Target, Clathrin heavy chain 1-like from Mesangiospermae (possibly a single domain): MEAKLPDARPLINVCDRFGFVPDLTHYLYTNNMLRYIEGYVQKVNPGNAPLVVGQLLDDECPEDFIKGLILSVRSLLPVEPLVDECEKRNRLRLLTQFLEHLVSEGSQDVYVHNALGKIIIDSNNNPEHFLTTNPYYDSRVVGKYCEKRDPTLAVVAYRRGQCDDELINVTNKNSLFKLQARLQEWFQ

Starting binder, a nanobody (VHH): QVQLVESGGGLVQAGGSLRLSCGASGTGFIISKMGWYRQASGKQRELVASILSGGSTDYADSVKGRFTISRDNAKNTVYLQMNSLKPEDTAVYYCKAIVFDPDDDISYWGQGTQVTVSS

A model of the two together, with the target as the first chain:
Amino acid sequence: MEAKLPDARPLINVCDRFGFVPDLTHYLYTNNMLRYIEGYVQKVNPGNAPLVVGQLLDDECPEDFIKGLILSVRSLLPVEPLVDECEKRNRLRLLTQFLEHLVSEGSQDVYVHNALGKIIIDSNNNPEHFLTTNPYYDSRVVGKYCEKRDPTLAVVAYRRGQCDDELINVTNKNSLFKLQARLQEWFQ
Amino acid sequence: QVQLVESGGGLVQAGGSLRLSCGASGTGFIISKMGWYRQASGKQRELVASILSGGSTDYADSVKGRFTISRDNAKNTVYLQMNSLKPEDTAVYYCKAIVFDPDDDISYWGQGTQVTVSS
Repeated sequence: MEAKLPDARPLINVCDRFGFVPDLTHYLYTNNMLRYIEGYVQKVNPGNAPLVVGQLLDDECPEDFIKGLILSVRSLLPVEPLVDECEKRNRLRLLTQFLEHLVSEGSQDVYVHNALGKIIIDSNNNPEHFLTTNPYYDSRVVGKYCEKRDPTLAVVAYRRGQCDDELINVTNKNSLFKLQARLQEWFQ
Repeated sequence: QVQLVESGGGLVQAGGSLRLSCGASGTGFIISKMGWYRQASGKQRELVASILSGGSTDYADSVKGRFTISRDNAKNTVYLQMNSLKPEDTAVYYCKAIVFDPDDDISYWGQGTQVTVSS
């Protein structure tokens, strides 16, 4: 005979119907109803998994649970909203293994490769190699990300993507004398 | 207890269309997944299409582009719009609903509705 557990299914039905997903997640987590969180994401509405992850991060849920949740949704998981939820909380690194798995399966999704690029830049894990060899990231997005961290990496990204205006601006702004001089010769 | 009532089956010429409906009666439950299965004479029952409460769908390869599943969560009703019907689509179509439980899901089946596609 199982212990009496609160029946959260009426609450899940209402919250899912009306889009109160962060509040639902917070309630389930703080009441230690992890099986309902897993069931909601896996069986009821996998498309809301990014909102669930975001709230679990706010509640300081252990990363291993969140990683397991992401793995359980896999192909149904909307990547861009998931990246957004993690990035705005400075937790993008959480997604490293998931994103690497998508790439290993052949993903060419720009949001996947942009997020990996940002992770590699933040960790300084051979970022120039990524920037010069990966054809799938958006040079504007990743180049802009680099400007705040390492302008020479921004030059690499912008040159690969032929982002001439951005390239000129970043070289002028950061006094990259040899490259700046060469570029100004081209424009004069 | 959940009871499923299908409607909309019948006889149709090849190339025609039919719309199946399945309503679930009862209160106090979450139907996490609803779907349509079909069983042709002498064959095993096979998935045609399914839909989660959040709207995510899955289709058999043989019906992709021709059939569309949709769902009205407020009415606990699932629909199957069947276009460009072929004689191979002839079968008894069964509605299935899965009631969410964090440990053990419970499946319910309708009694089925016959779809016959004549050449």

The site on the target is mostly helical. One stretch supplies Arg9, Ile12, Asn13, Asp16 and Arg17, and another supplies Arg35, Tyr36, Gly39, Tyr40, Lys43 and Val44. Pro46 and Gly47, also helical, and the loop residues Asn45 and Leu76 complete it. Numbering runs sequentially along each chain and follows no antibody scheme.

All structures and binding effects described here are predicted, not measured.

## Design 1

Q: What does F29D, in the binder's CDR1, do to the starting design?

A: Predicted affinity is far higher. The starting design has no reliable placement on the target, whereas Asp29 now lies against the target's Arg9 and forms a salt bridge with it, despite the like charge of target Asp7 nearby. A small polar side chain seems to suit this charged spot better than a bulky ring. This design becomes the running best.

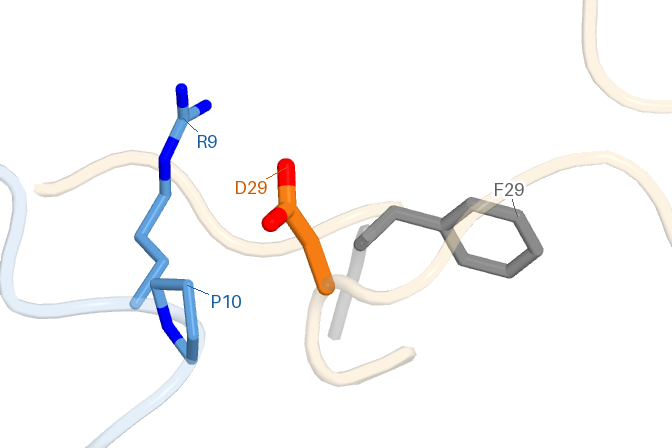
F29D beside target Arg9 and Pro10, with the old side chain gray, the new one orange and target residues blue. In every panel, a dashed line is a polar contact in that particular model; the text follows the consensus of the predictions, so the two can differ.

## Design 2

Q: How do two CDR1 leucines, G28L and S32L, fare?

A: The pair is predicted to be harmful and is dropped. Gly28's backbone hydrogen bond to target Asn13 gives way to leucine packing on target Pro10, while Leu32 meets target Lys43 and Val44 as serine does. Binder Asp29 loses its hold on target Arg9, and binder Ile30 leaves target Asp16. Added bulk may shift the loop, but neither swap can be singled out.

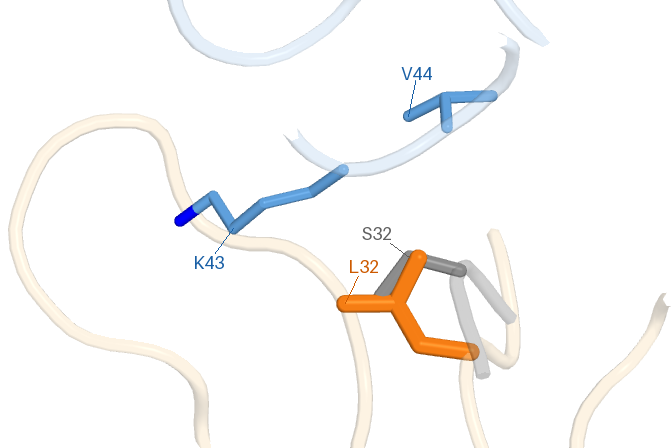
S32L with target Lys43 and Val44.

## Design 3

Q: What happens with I30V in CDR1?

A: Predicted affinity is lower, so Ile30 stays. Valine retains target Ile12, Asn13 and Val44 but trades Asp16 for Arg9. The binder also loses Gly28's hydrogen bond and Asp29's packing, suggesting that isoleucine's extra carbon helps seat the surrounding loop.

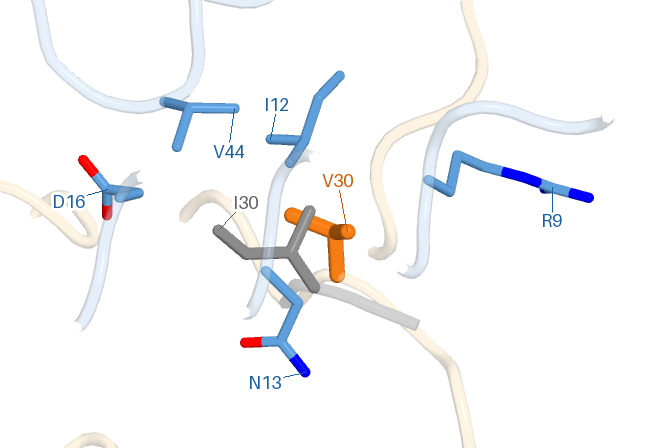
I30V among target Arg9, Ile12, Asn13, Asp16 and Val44.

## Design 4

Q: What is the effect of D29K in CDR1 with D105P in CDR3?

A: Together they are predicted to be very harmful, and neither is kept. The aspartates form salt bridges with target Arg9 and Lys43 respectively, and the variant has no dependable bound arrangement. Lysine may repel Arg9, and proline removes a charge while restricting the backbone, so either could contribute.

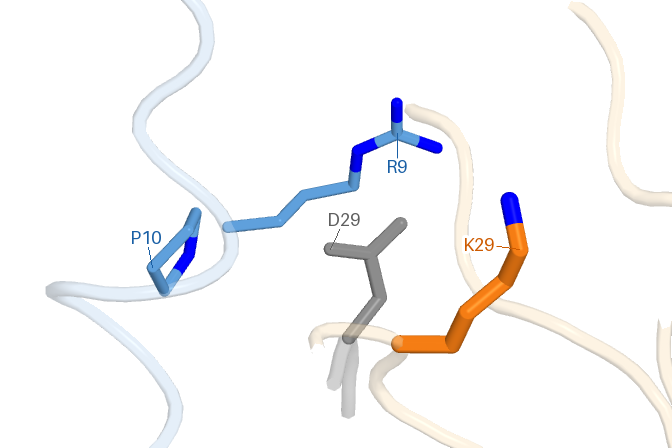
D29K near target Arg9 and Pro10.

## Design 5

Q: How does S53R in CDR2 compare with the running best?

A: It has lower predicted affinity and is set aside. Ser53 hydrogen-bonds to target Asp16 and pairs backbone to backbone with target Val44. Arginine forms a salt bridge with Asp16, hydrogen-bonds to target Asn13 and still touches Val44, but lacks that backbone bond. In CDR1, Ile30 gains contact with target Arg9, while Gly28's hydrogen bond and Asp29's packing disappear. Here the gains apparently fail to cover the losses.

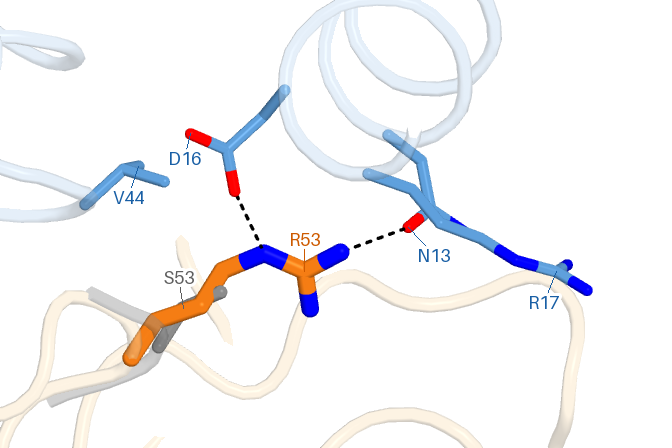
S53R with target Asn13, Asp16, Arg17 and Val44.

## Design 6

Q: What comes of pairing G54Y in CDR2 with F100R in CDR3?

A: Predicted affinity is far lower, and the running best stands. Gly54 shares a backbone hydrogen bond with target Val44, and Phe100 nestles among target Arg9, Ile12, Tyr36, Gly39, Lys43 and Val44. The variant cannot be placed with confidence. Arginine would bring positive charge between two basic residues, and tyrosine could crowd the backbone contact, but their effects are not separated.

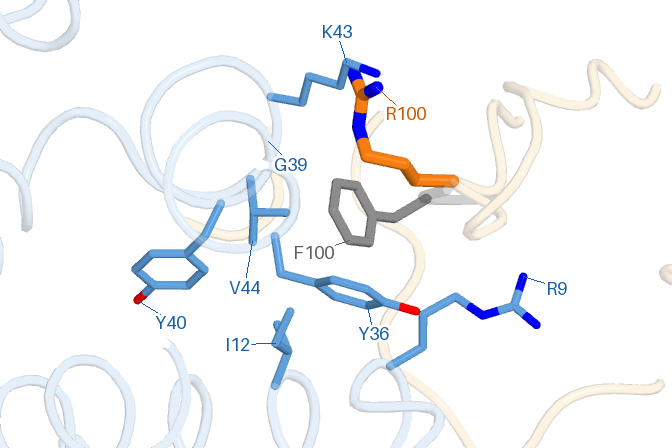
F100R, laid onto the earlier design's pose, with target Arg9, Ile12, Tyr36, Gly39, Tyr40, Lys43 and Val44.

## Design 7

Q: What does F100V do on its own?

A: This swap is predicted to be very harmful and is discarded. Phenylalanine's broad packing is replaced by no trustworthy pose at all. Valine is also hydrophobic, but is probably too short to span the hollow between target Arg9 and Lys43.

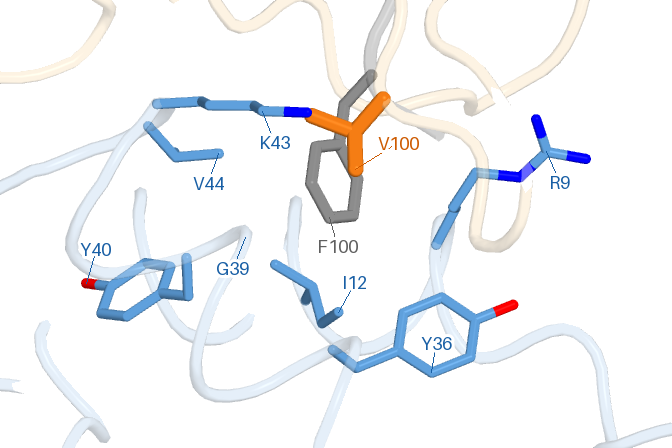
F100V with target Arg9, Ile12, Tyr36, Gly39, Tyr40, Lys43 and Val44.

## Design 8

Q: And F100Y, at the same position?

A: Predicted affinity is again far lower, so Phe100 remains. Tyrosine adds only a hydroxyl to the ring, yet no convincing complex emerges. The hollow may lack the room or a hydrogen-bond partner for that polar tip.

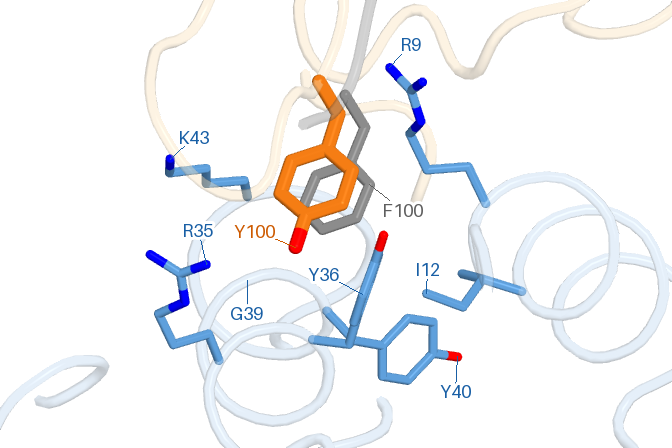
F100Y with target Arg9, Ile12, Arg35, Tyr36, Gly39, Tyr40 and Lys43.

## Design 9

Q: How does the binder respond to D29H with D105Y?

A: The combination is predicted to be very harmful and is not carried forward. Rings replace the acids that pair with target Arg9 and Lys43, and the binder's placement becomes uncertain. Lost charge or added bulk, at either position, could be responsible.

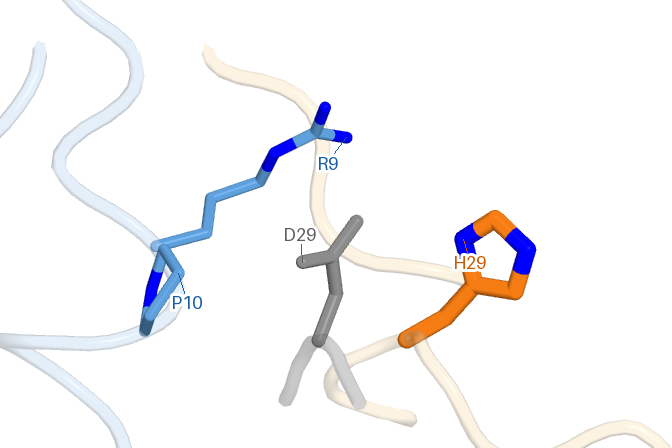
D29H near target Arg9 and Pro10.

## Design 10

Q: What about D29S alone?

A: It is predicted to be harmless, with no clear gain, so Asp29 stays. Serine still rests against target Arg9, with neither the salt bridge nor the like-charge approach to target Asp7. Those changes may cancel. The benefit of F29D therefore seems to come more from a small polar residue replacing phenylalanine than from the charge.

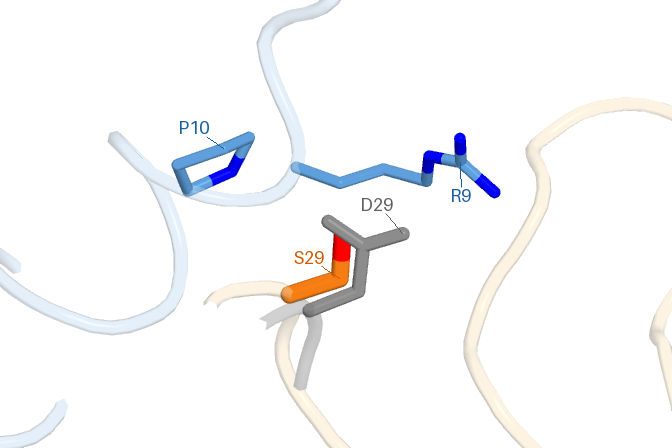
D29S beside target Arg9 and Pro10.

## Design 11

Q: What follows from G54Y in CDR2 with D103G in CDR3?

A: Predicted affinity is far lower, and both swaps are dropped. In the running best, Gly54 bonds to the backbone of target Val44 and Asp103 forms a salt bridge with target Arg35, whereas the variant has no reliable pose. Both designs containing G54Y fare badly, but each carries a second swap that could explain the result.

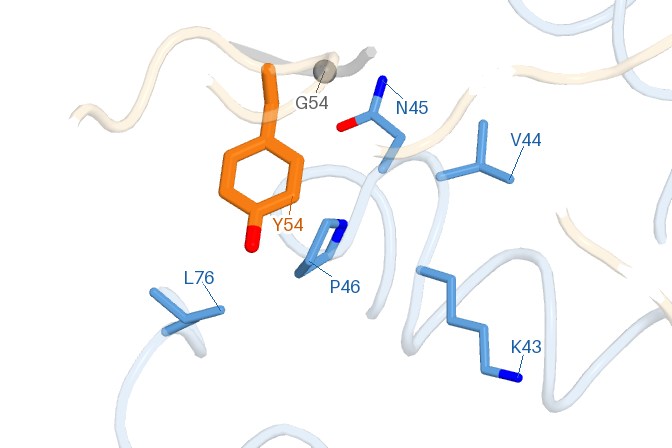
G54Y with target Lys43, Val44, Asn45, Pro46 and Leu76.

## Design 12

Q: What do S53R and S56N do together in CDR2?

A: The pair is predicted to be helpful and joins F29D in the running best. Arg53 gives up serine's backbone bond to target Val44 but forms a salt bridge with target Asp16, hydrogen-bonds to both side chain and backbone of target Asn13, and packs against all three. Asn56 only grazes target Pro46 and Leu76, where serine grazes Leu76 alone. CDR1 contacts shift as in design 5.

Since S53R alone lowers predicted affinity, S56N makes the difference in this setting, perhaps by letting the arginine settle more closely. Its own faint contacts explain little.

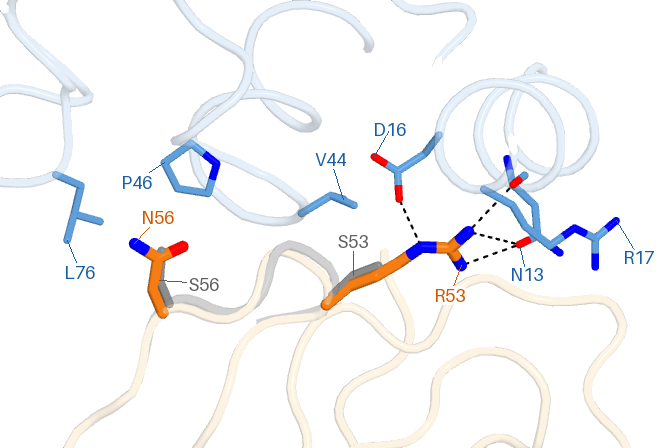
S53R and S56N with target Asn13, Asp16, Arg17, Val44, Pro46 and Leu76.

## Design 13

Q: How does G28D in CDR1 affect the running best?

A: Predicted affinity is about unchanged, and the swap is not kept. Gly28 now merely brushes target Asn13, while Asp28 makes a backbone hydrogen bond to it. Target Arg9 gains a salt bridge with binder Asp29 but loses contact with binder Ile30, which may amount to an even trade.

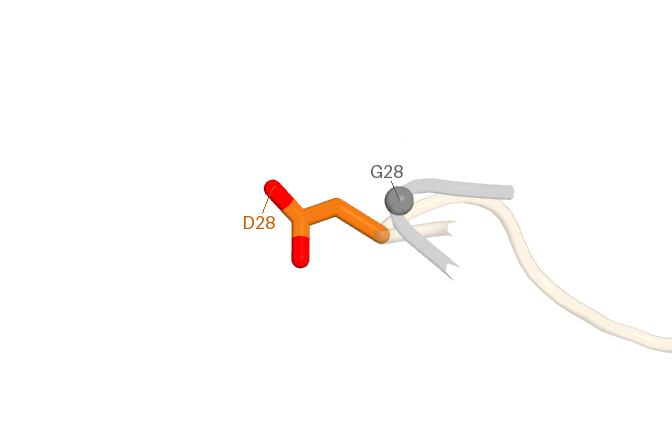
G28D, with no target residue close enough to be drawn.

## Design 14

Q: What does G28V do at that position?

A: Predicted affinity is higher, and Val28 enters the running best. Like glycine, valine only skims target Asn13, so the contacts do not explain the gain. A branched side chain might steady the loop, though that is conjecture.

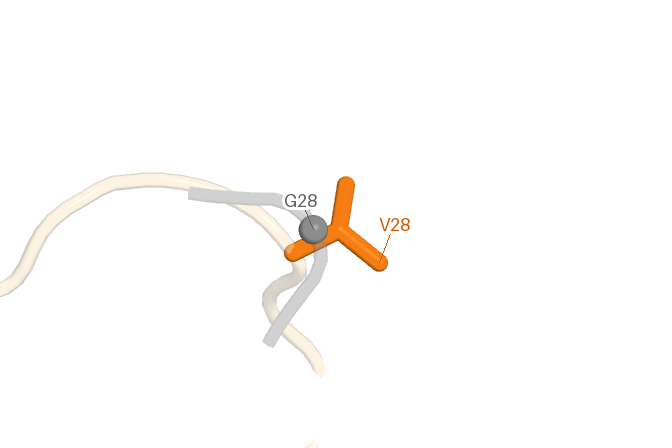
G28V, with no target residue near enough to appear.

## Design 15

Q: How does F100Y fare in the current running best?

A: It is predicted to be very harmful, and Phe100 is retained. Tyrosine keeps phenylalanine's backbone hydrogen bond to target Arg9 and its packing against target Arg9, Tyr36, Gly39, Lys43 and Val44. However, binder Ser32 loses contact with Val44, and binder Asp101 loses its backbone hydrogen bond to Lys43. Accommodating the hydroxyl may displace these neighbours.

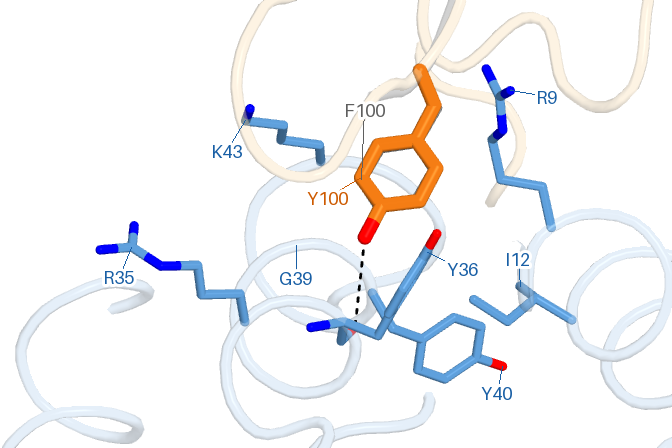
F100Y among target Arg9, Ile12, Arg35, Tyr36, Gly39, Tyr40 and Lys43.

## Design 16

Q: What is the result of S32I in CDR1?

A: Predicted affinity is far lower, so Ser32 stays. Both side chains touch target Lys43 and Val44, but with isoleucine, binder Leu52 leaves target Pro46 and binder Arg53 loses both hydrogen bonds to target Asn13. The larger residue may wedge CDR2 away, a reading consistent with the decline in the design containing S32L.

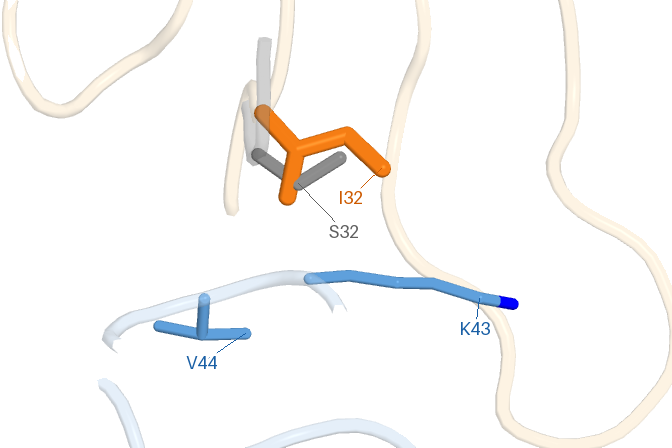
S32I with target Lys43 and Val44.

## The overall best

Design 14 is the overall best. It carries G28V, F29D, S53R and S56N, and has a confidently modelled interface and far higher predicted affinity than the start.

Its sequence: QVQLVESGGGLVQAGGSLRLSCGASGTVDIISKMGWYRQASGKQRELVASILRGGNTDYADSVKGRFTISRDNAKNTVYLQMNSLKPEDTAVYYCKAIVFDPDDDISYWGQGTQVTVSS

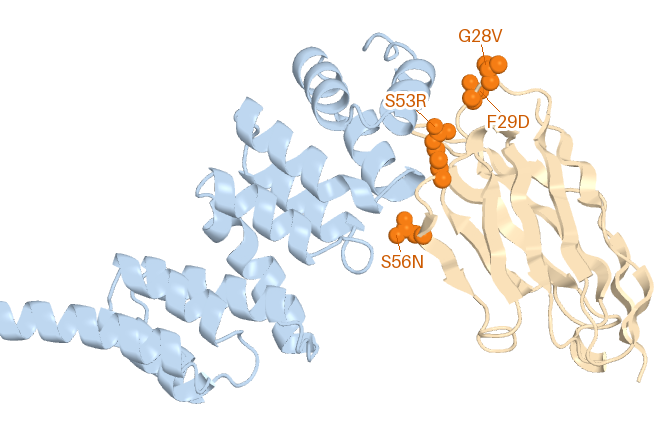
The whole final complex, with the target pale blue, the binder pale orange and side chains that differ from the start as orange spheres.

## What this target wants

The predictions favor a hydrophobic centre made of binder Phe100 and Ile30, which together cover target Arg9, Ile12, Asn13, Tyr36, Gly39, Lys43 and Val44. Complementary charges surround it: binder Asp103 and Asp105 meet target Arg35 and Lys43, although neither is tested alone. Binder Arg53 engages target Asp16 and Asn13, and is favored when accompanied by binder Asn56, which lies against target Pro46 in the final model.

Elsewhere on the binder, the predictions favor a small polar residue at 29, either aspartate or serine, along with serine at 32 and valine at 28. Glycine at 54 is the cautious choice for its backbone bond to target Val44.

They argue against shortening Ile30, enlarging Ser32, or making Phe100 smaller or more polar. Less certainly, because the evidence comes from paired swaps, they also disfavor adding bulk at 54 or removing the acids at 103 and 105.